Q: Which residue stands out at this site?

A: An arginine on a loop of the target, a STAS domain-containing protein from Mycobacteriales. It sits between the heavy chain (HC) and light chain (LC) of an antibody Fv. No binder here has been made or assayed, and all structures and binding effects are predictions.

Q: The target sequence is MTVLDAPSLAGSRDTAQQLLRALPHDLSDAEVILDCGGLLAATVSFADELVHEILVVRHARALRVVRVSDDEFGEYLAQRATEHEVSDRLSVA

The starting Fv, numbered sequentially along each chain, is VH: EVQLVESGGGLVQPGGSLRLSCAASGYTSDKYIVHWVRQAPGKGLEWVGYNIPATGYTNYNEKFKGRFTISSDKSKNTAYLQMNSLRAEDTAVYYCSRRELGEDYYYWGQGTLVTVSS VL: DIQMTQSPSSLSASVGDRVTITCRASQAIYFYLAWYQQKPGKAPKLLIYSANTLQTGVPSRFSGSGSGTDFTLTISSLQPEDFATYYCQEDATYPLTFGQGTKVEIK

Folding the sequences together gives this model.
Amino acid sequence: MTVLDAPSLAGSRDTAQQLLRALPHDLSDAEVILDCGGLLAATVSFADELVHEILVVRHARALRVVRVSDDEFGEYLAQRATEHEVSDRLSVA
Amino acid sequence: EVQLVESGGGLVQPGGSLRLSCAASGYTSDKYIVHWVRQAPGKGLEWVGYNIPATGYTNYNEKFKGRFTISSDKSKNTAYLQMNSLRAEDTAVYYCSRRELGEDYYYWGQGTLVTVSS
Amino acid sequence: DIQMTQSPSSLSASVGDRVTITCRASQAIYFYLAWYQQKPGKAPKLLIYSANTLQTGVPSRFSGSGSGTDFTLTISSLQPEDFATYYCQEDATYPLTFGQGTKVEIK
């Protein structure tokens, strides 16, 4: 399990890329937890970059999203995972 | 360190209203979540709802929907629980529980007793 | 919503005993679990957060273990002041949910 702490304002793909710098380029043996306990607001661009990079590009076994208070962000993640055909490896708690 | 003080509890008749306050002091931020949790005499802890003052987002236990309203005043670092149409089964100690965003744990107040009795 | 099932509902033990209390989540909460102690007339006191991190000022005889869905609070050598009710609480989702509590009585 590798944990990422979402920033308070997650407005862009660049913000997502900053967060992703903490992760290895190959996640095929890993599950990633996105901890949204500090998150106030996020965009669909941020959600898309995380889903695509973690699940598609880096091949993580799972992306597990916890402490989500922003229902829109949960919906963005689910929609982007559907679009990238990786919904079976995303969970939003 | 954050300290929380609940106030506003007391004796009220069925059908009455009360507003509880949860005032925070100490090293606080403006990015936090406040939960209200209650405990009836001899019973366990029951979640009432939460508010995130920075966004205004609020969520309630379905059991209390329509009777209780959670709000906050950021300038006073205070959260509120407005309780309307009170019933005897609402008799409980009411706690606020607060987590600063980015931290992993909650601070708790000492609670305020609400007694609903004729 | 996540349901937290705590067991046992009560137990009696002697000073010096090792006591274990378990908590099971209805779905994965990974390590997002807290343990609280509550004495009569008092607010809940945080003992452990993030499943196994001891809060500042809590005696080292308290420990937490587990991840995913199954968690354990252990008191390695029960003391007279440990008479209390203990609650687990998940912190992975909203609403927060609590176990129903375990009352620990000293023989």

Tell me what changing HC tyrosine 50 to arginine, isoleucine 52 to phenylalanine and arginine 99 to phenylalanine does to affinity.

A: It lowers predicted affinity sharply, leaving no reliable binding geometry. In the starting design, CDR-H3's Arg99 hydrogen-bonds to the backbone of target Gly37, which phenylalanine's side chain cannot do. CDR-H2's Tyr50 and Ile52 only graze the target. No single substitution can be blamed.

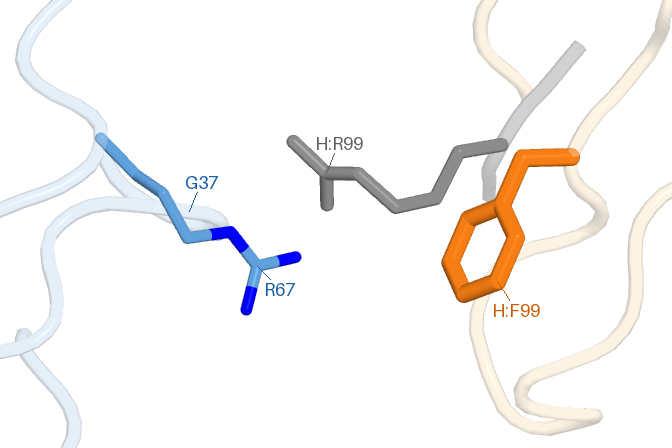
HC arginine 99 to phenylalanine, overlaid on the earlier pose near target Gly37 and Arg67, with the old side chain gray, the new orange and target residues blue. Only one of the repeated predictions is pictured each time, with dashes for its possible hydrogen bonds; the description keeps to bonds found in a majority of the models.

Q: If the LC aspartate 91 to phenylalanine variant were made, would it lose grip?

A: No, its predicted grip stays about the same. This CDR-L3 aspartate hardly reaches target Arg67, while the ring lies against it. LC Tyr32 loses contact with target Ile33, perhaps offsetting the gain.

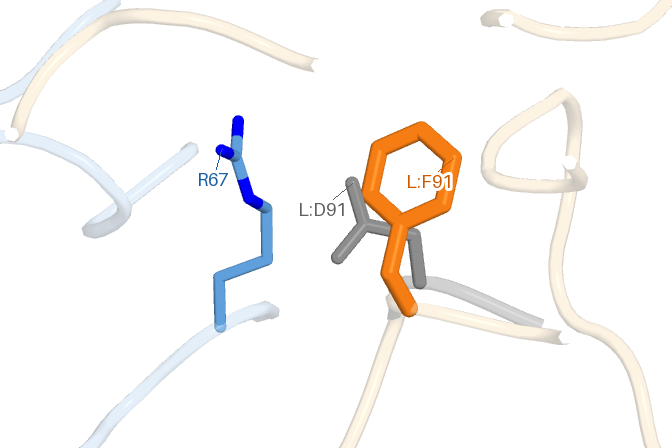
LC aspartate 91 to phenylalanine beside target Arg67.

Q: Does HC tyrosine 57 to arginine, with LC tyrosine 30 to phenylalanine and tyrosine 94 to asparagine, bring about stronger binding?

A: No, predicted binding roughly matches the start. HC Arg57 gains a salt bridge to target Asp70, and LC Phe30 keeps the tyrosine's contacts. LC Asn94 trades packing along target Arg67, Val68 and Ser69 for a hydrogen bond to the Val68 backbone. Gains and losses may cancel.

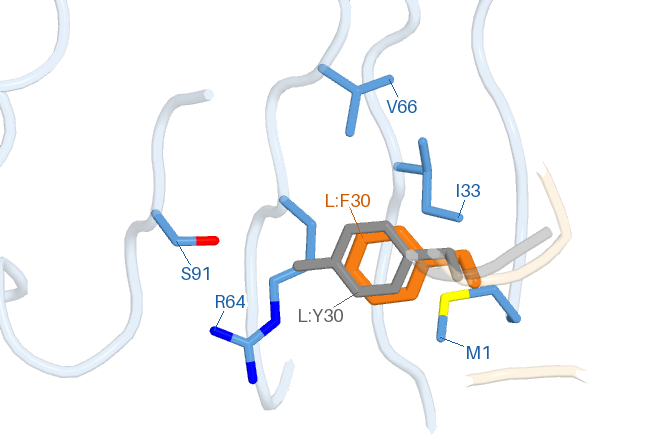
LC tyrosine 30 to phenylalanine with target Met1, Ile33, Arg64 and Val66.

Q: Is the variant with HC tyrosine 57 to arginine alone a stronger or weaker binder?

A: Stronger, by prediction, and it becomes the working design. The CDR-H2 tyrosine only brushed target Ser69 and Asp71. Arginine, long and positively charged, forms a salt bridge with target Asp70 and hydrogen-bonds to Ser69 and the Leu40 backbone, linking both loops. The accompanying LC substitutions apparently masked this benefit before.

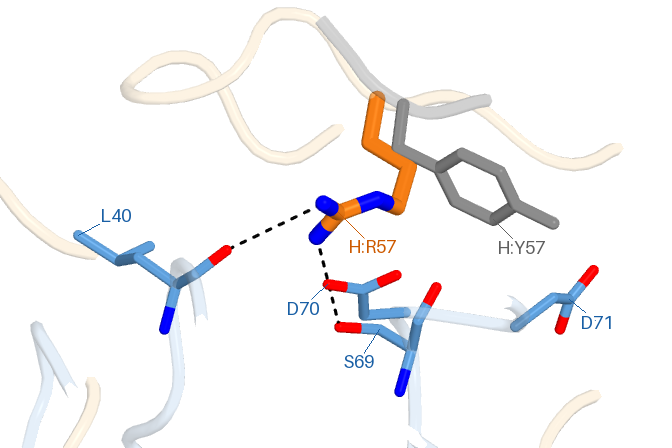
HC tyrosine 57 to arginine among target Leu40, Ser69, Asp70 and Asp71.

Q: Does HC threonine 55 to valine and aspartate 104 to serine, plus LC alanine 92 to leucine, give better affinity than the working design has?

A: Yes, better predicted affinity, and all three are carried forward. HC Val55 offers target Leu40 a nonpolar neighbor. HC Ser104 gives up a salt bridge to target Arg67 but removes a negative charge near Asp35. LC Leu92 rests on target Val66 and keeps its backbone hydrogen bond with Arg67. Each could help, but none is isolated.

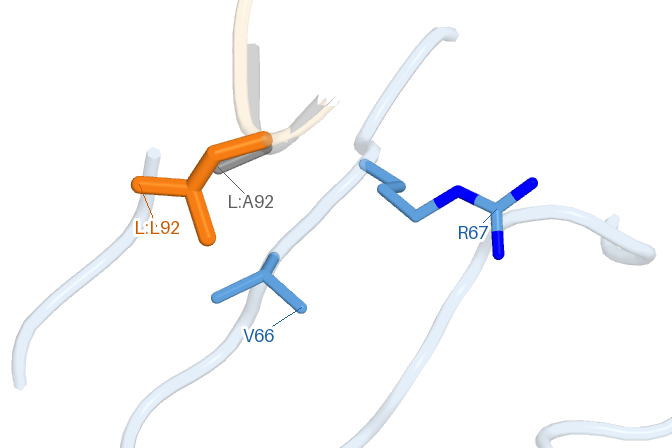
LC alanine 92 to leucine beside target Val66 and Arg67.

Q: Tell me what HC glutamate 103 to tyrosine does to affinity.

A: It leaves predicted affinity essentially unchanged. This CDR-H3 position bonds to target Arg67 through its own backbone, which tyrosine does equally well.

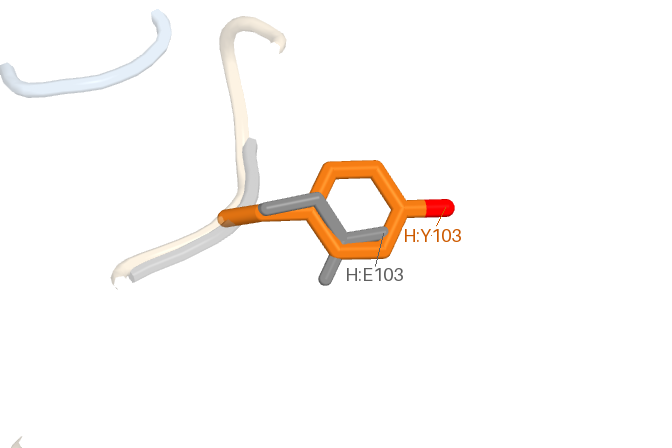
HC glutamate 103 to tyrosine, with no target residue close enough to draw.

Q: Would the HC leucine 101 to arginine variant lose grip?

A: Yes, its predicted grip loosens greatly. CDR-H3's leucine nestles against target Gly38 and Leu40, whereas arginine only skims Gly38. HC Ala54 and Val55 also lose Leu40. A charged side chain seems to disrupt this hydrophobic cluster.

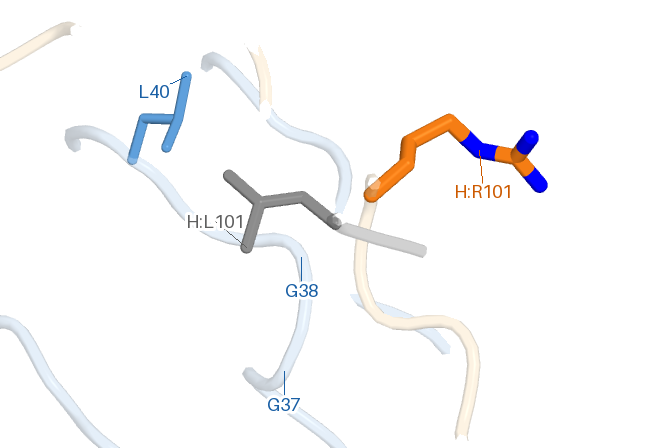
HC leucine 101 to arginine near target Gly37, Gly38 and Leu40.

Q: Does HC tyrosine 50 to histidine and glycine 102 to lysine, with LC tyrosine 32 to glutamate, bring about stronger binding?

A: No, predicted binding weakens greatly, and the complex cannot be placed with confidence. CDR-L1's Tyr32 hydrogen-bonds to target Asp35 and lies against Val66 and Arg67, so glutamate would probably put like charges together. Losing HC Tyr50's bond to the target Ser69 backbone, or crowding target Gly37 and Gly38 with lysine, could also matter.

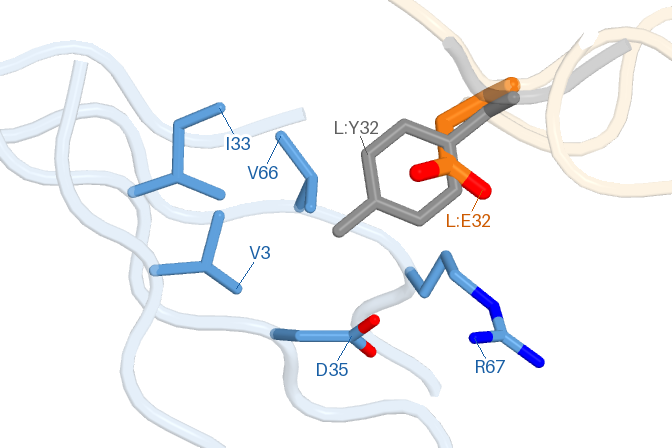
LC tyrosine 32 to glutamate, overlaid on the earlier pose near target Asp35, Val66 and Arg67.

Q: Is the variant with HC tyrosine 50 to leucine, HC isoleucine 52 to valine and LC tyrosine 30 to serine stronger or weaker?

A: Weaker, as modelled. CDR-L1's Tyr30 covers target Met1, Ile33 and Arg64, and serine is too small to replace it. HC Leu50 still touches target Ser69 but loses the hydrogen bond, while Val52 remains peripheral. New hydrogen bonds elsewhere apparently do not compensate.

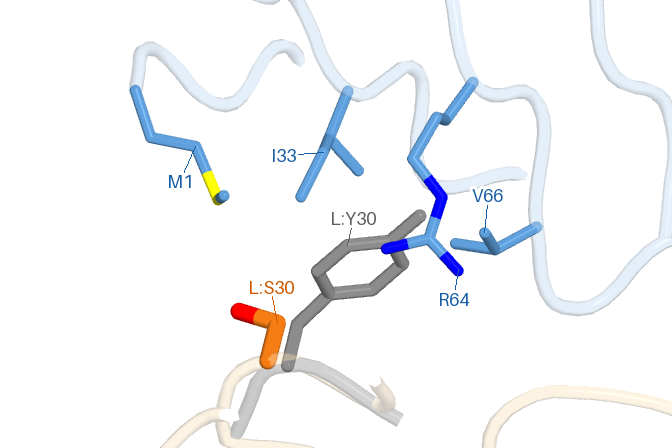
LC tyrosine 30 to serine with target Met1, Ile33, Arg64 and Val66.

Q: Does HC leucine 101 to histidine, with LC leucine 92 to proline and tyrosine 94 to lysine, give better affinity?

A: No, far poorer predicted affinity. HC His101 keeps the leucine's contacts and adds hydrogen bonds to the target Gly38 and Leu39 backbone, and LC Lys94 pairs with target Asp71. But LC Pro92, which has no backbone NH, loses both the Arg67 bond and the Val66 packing. That is a plausible cause, though not an isolated one.

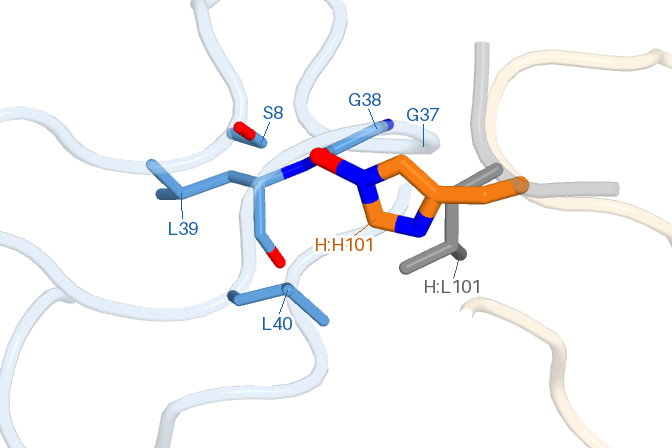
HC leucine 101 to histidine beside target Gly38, Leu39 and Leu40.

Q: Tell me what HC arginine 99 to glutamine does to affinity.

A: It leaves predicted affinity about level. Glutamine loses the hydrogen bond to target Gly37, but HC Gly102 forms one instead, and a positive charge near target Arg67 disappears. These effects may balance.

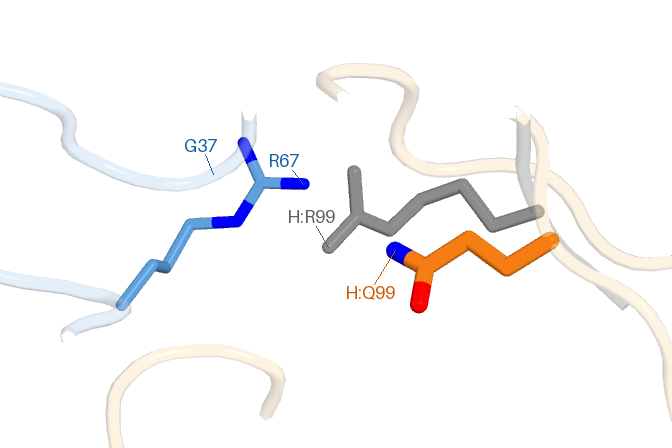
HC arginine 99 to glutamine near target Gly37 and Arg67.

Q: Would the LC aspartate 91 to glycine variant lose grip?

A: Yes, its predicted grip loosens. In the working design, Asp91 now forms a salt bridge with target Arg67. Glycine removes it, and HC Glu103's backbone bond to Arg67 goes too. Phenylalanine, tolerated in the starting design, at least offered packing, so this position seems to need a side chain that can engage the arginine.

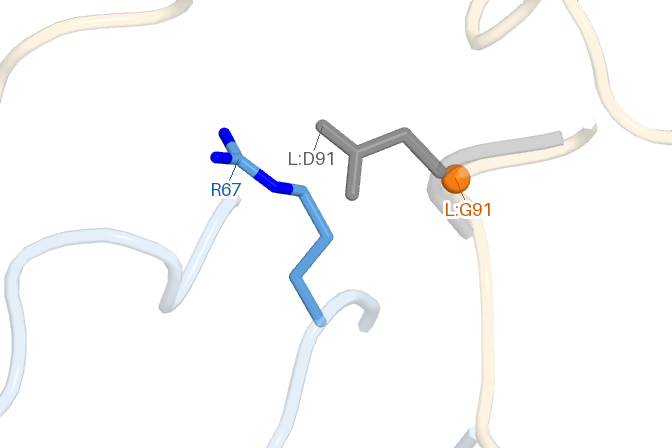
LC aspartate 91 to glycine beside target Arg67.

Q: Does changing HC lysine 31 to tyrosine, tyrosine 50 to serine and serine 104 to tryptophan bring about stronger binding?

A: No, predicted binding is comparable. CDR-H1's Tyr31 keeps target Leu40 but loses the hydrogen bond to Ser8, and Ser50 lets go of target Ser69. In possible compensation, Trp104 leans on target Arg67 and HC Asn59 bonds to the Ser69 backbone.

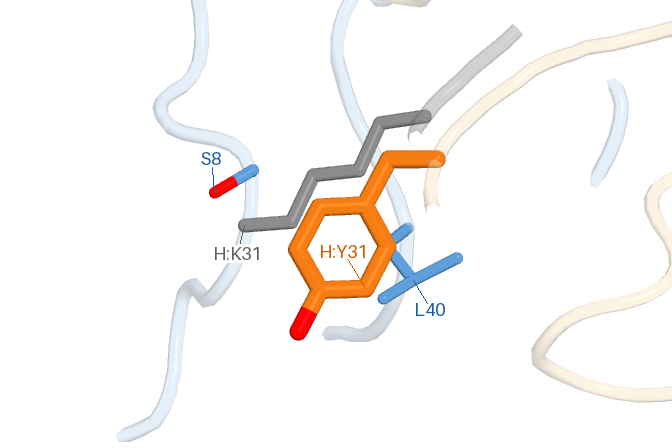
HC lysine 31 to tyrosine with target Ser8 and Leu40.

Q: Is the LC leucine 92 to valine variant stronger or weaker?

A: Neither, it is predicted to be about on par. Valine preserves the packing against target Val66 and the backbone bond with Arg67, so a smaller aliphatic side chain appears sufficient.

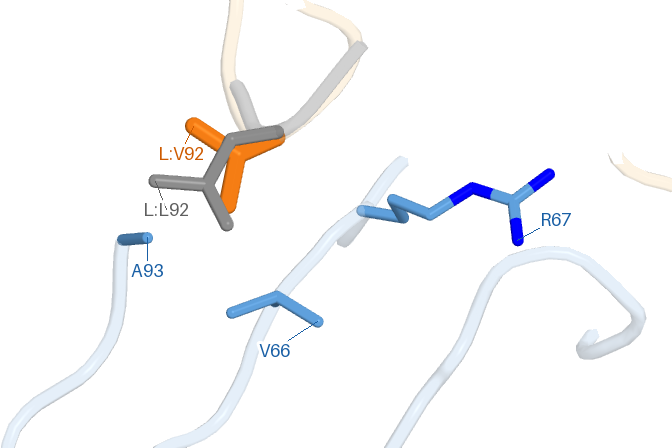
LC leucine 92 to valine near target Val66, Arg67 and Ala93.

Q: Does HC glutamate 103 to lysine give better affinity?

A: No, about equal predicted affinity. The backbone bond to target Arg67 survives the charge reversal, again suggesting that the side chain contributes little.

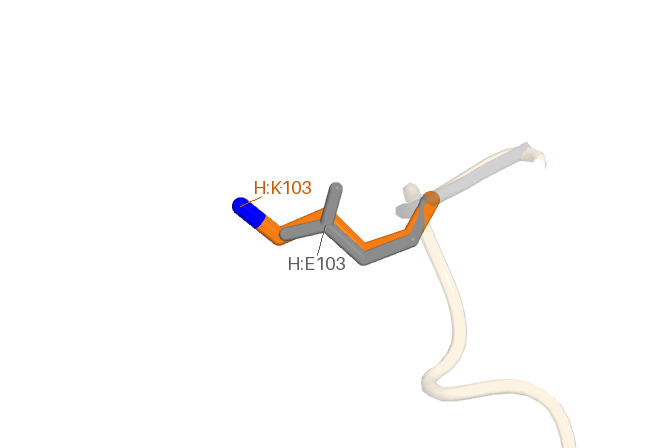
HC glutamate 103 to lysine, with no target residue close enough to draw.

Q: Tell me what changing HC tyrosine 50 to arginine, leucine 101 to tryptophan and glutamate 103 to leucine does to affinity.

A: It lowers predicted affinity greatly. Trp101 still meets target Gly38 and Leu40, but HC Ala54 loses Leu40, HC Arg99 loses Gly37 and Leu103 lets go of Arg67. Arg50 drops the hydrogen bond to target Ser69. The bulky tryptophan may displace CDR-H3, though the other substitutions could share responsibility.

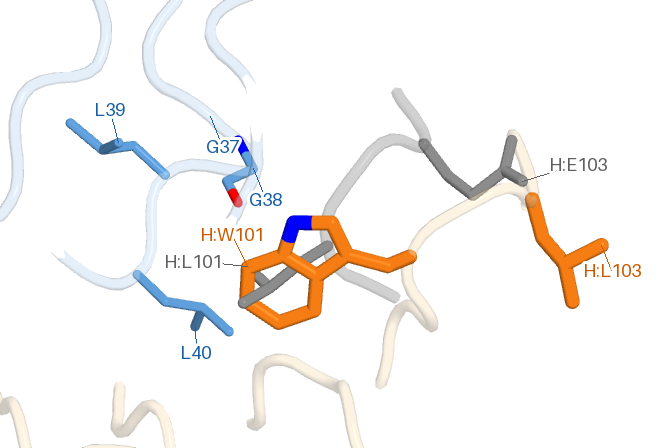
HC leucine 101 to tryptophan and glutamate 103 to leucine, with target Gly37, Gly38, Leu39 and Leu40.

Q: Would a variant with HC alanine 54 to serine, LC tyrosine 32 to serine and LC threonine 93 to leucine lose grip?

A: Yes, its predicted grip loosens greatly, and no dependable arrangement emerges. The original residues touch target Leu40, Asp35 and Ala93, respectively. Serine is probably too short to span Asp35, Val66 and Arg67 as LC Tyr32 does. Both variants replacing that tyrosine fare badly, but each carries other substitutions.

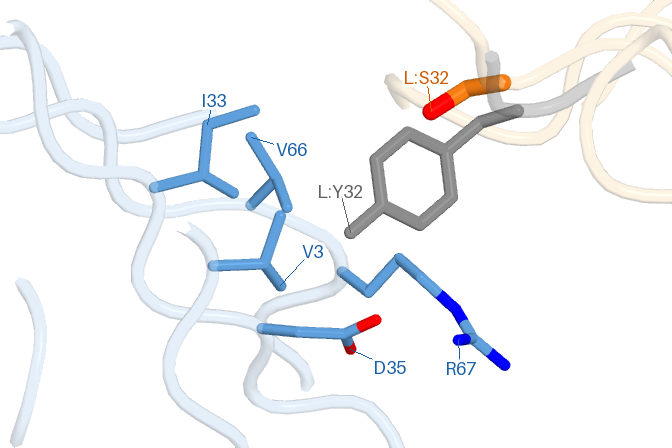
LC tyrosine 32 to serine, overlaid on the earlier pose near target Asp35, Val66 and Arg67.

Q: Does HC serine 104 to asparagine bring about stronger binding?

A: No, predicted binding matches the working design. Asparagine hydrogen-bonds to target Arg67, which serine hardly reaches. The contacts do not explain why this brings no gain.

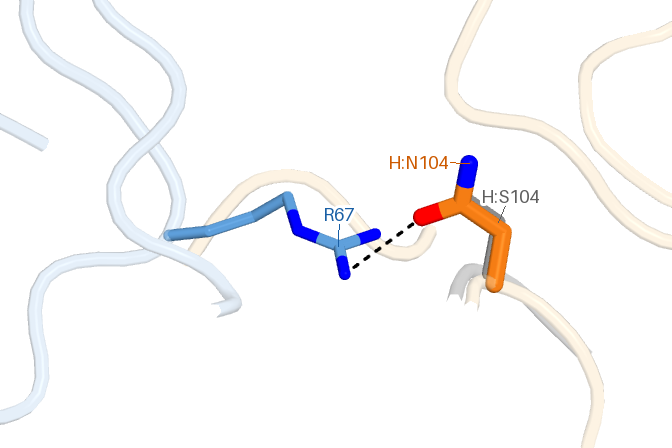
HC serine 104 to asparagine beside target Arg67.

Q: Which design is best overall?

A: The one carrying HC Val55, Arg57 and Ser104 with LC Leu92. It is predicted to bind far better than the start, with a confidently modelled interface.

Its sequence is VH: EVQLVESGGGLVQPGGSLRLSCAASGYTSDKYIVHWVRQAPGKGLEWVGYNIPAVGRTNYNEKFKGRFTISSDKSKNTAYLQMNSLRAEDTAVYYCSRRELGESYYYWGQGTLVTVSS VL: DIQMTQSPSSLSASVGDRVTITCRASQAIYFYLAWYQQKPGKAPKLLIYSANTLQTGVPSRFSGSGSGTDFTLTISSLQPEDFATYYCQEDLTYPLTFGQGTKVEIK

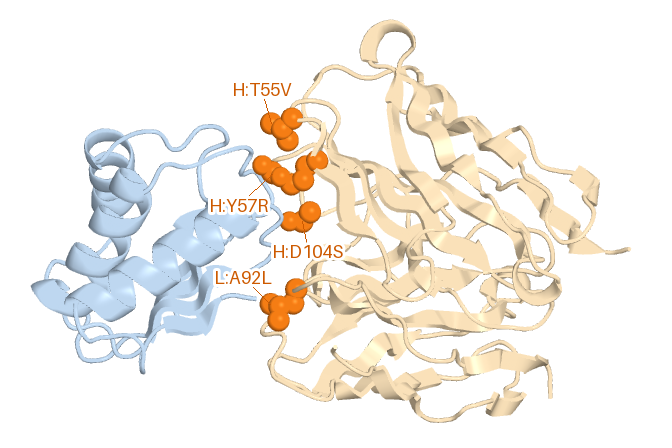
The final complex, with the target pale blue, the binder pale orange and side chains that differ from the start as orange spheres.

Q: What does this target want from a binder?

A: The predictions favor arginine at HC 57 to reach target Asp70 and Ser69, and leucine at HC 101, supported by HC Ala54 and Val55, against target Leu40. Around target Arg67 they favor aspartate at LC 91 and an aliphatic residue at LC 92 that keeps its backbone bond while covering Val66. Less directly, they support an aromatic ring at LC 30 over the target's strands and tyrosine at LC 32 facing Asp35.

HC 103 accepts varied side chains, and HC 104 accepts serine or asparagine. The predictions disfavor arginine at HC 101 and glycine at LC 91. Combined substitutions also caution against large rings at HC 101, proline at LC 92, and small or acidic replacements for LC Tyr32.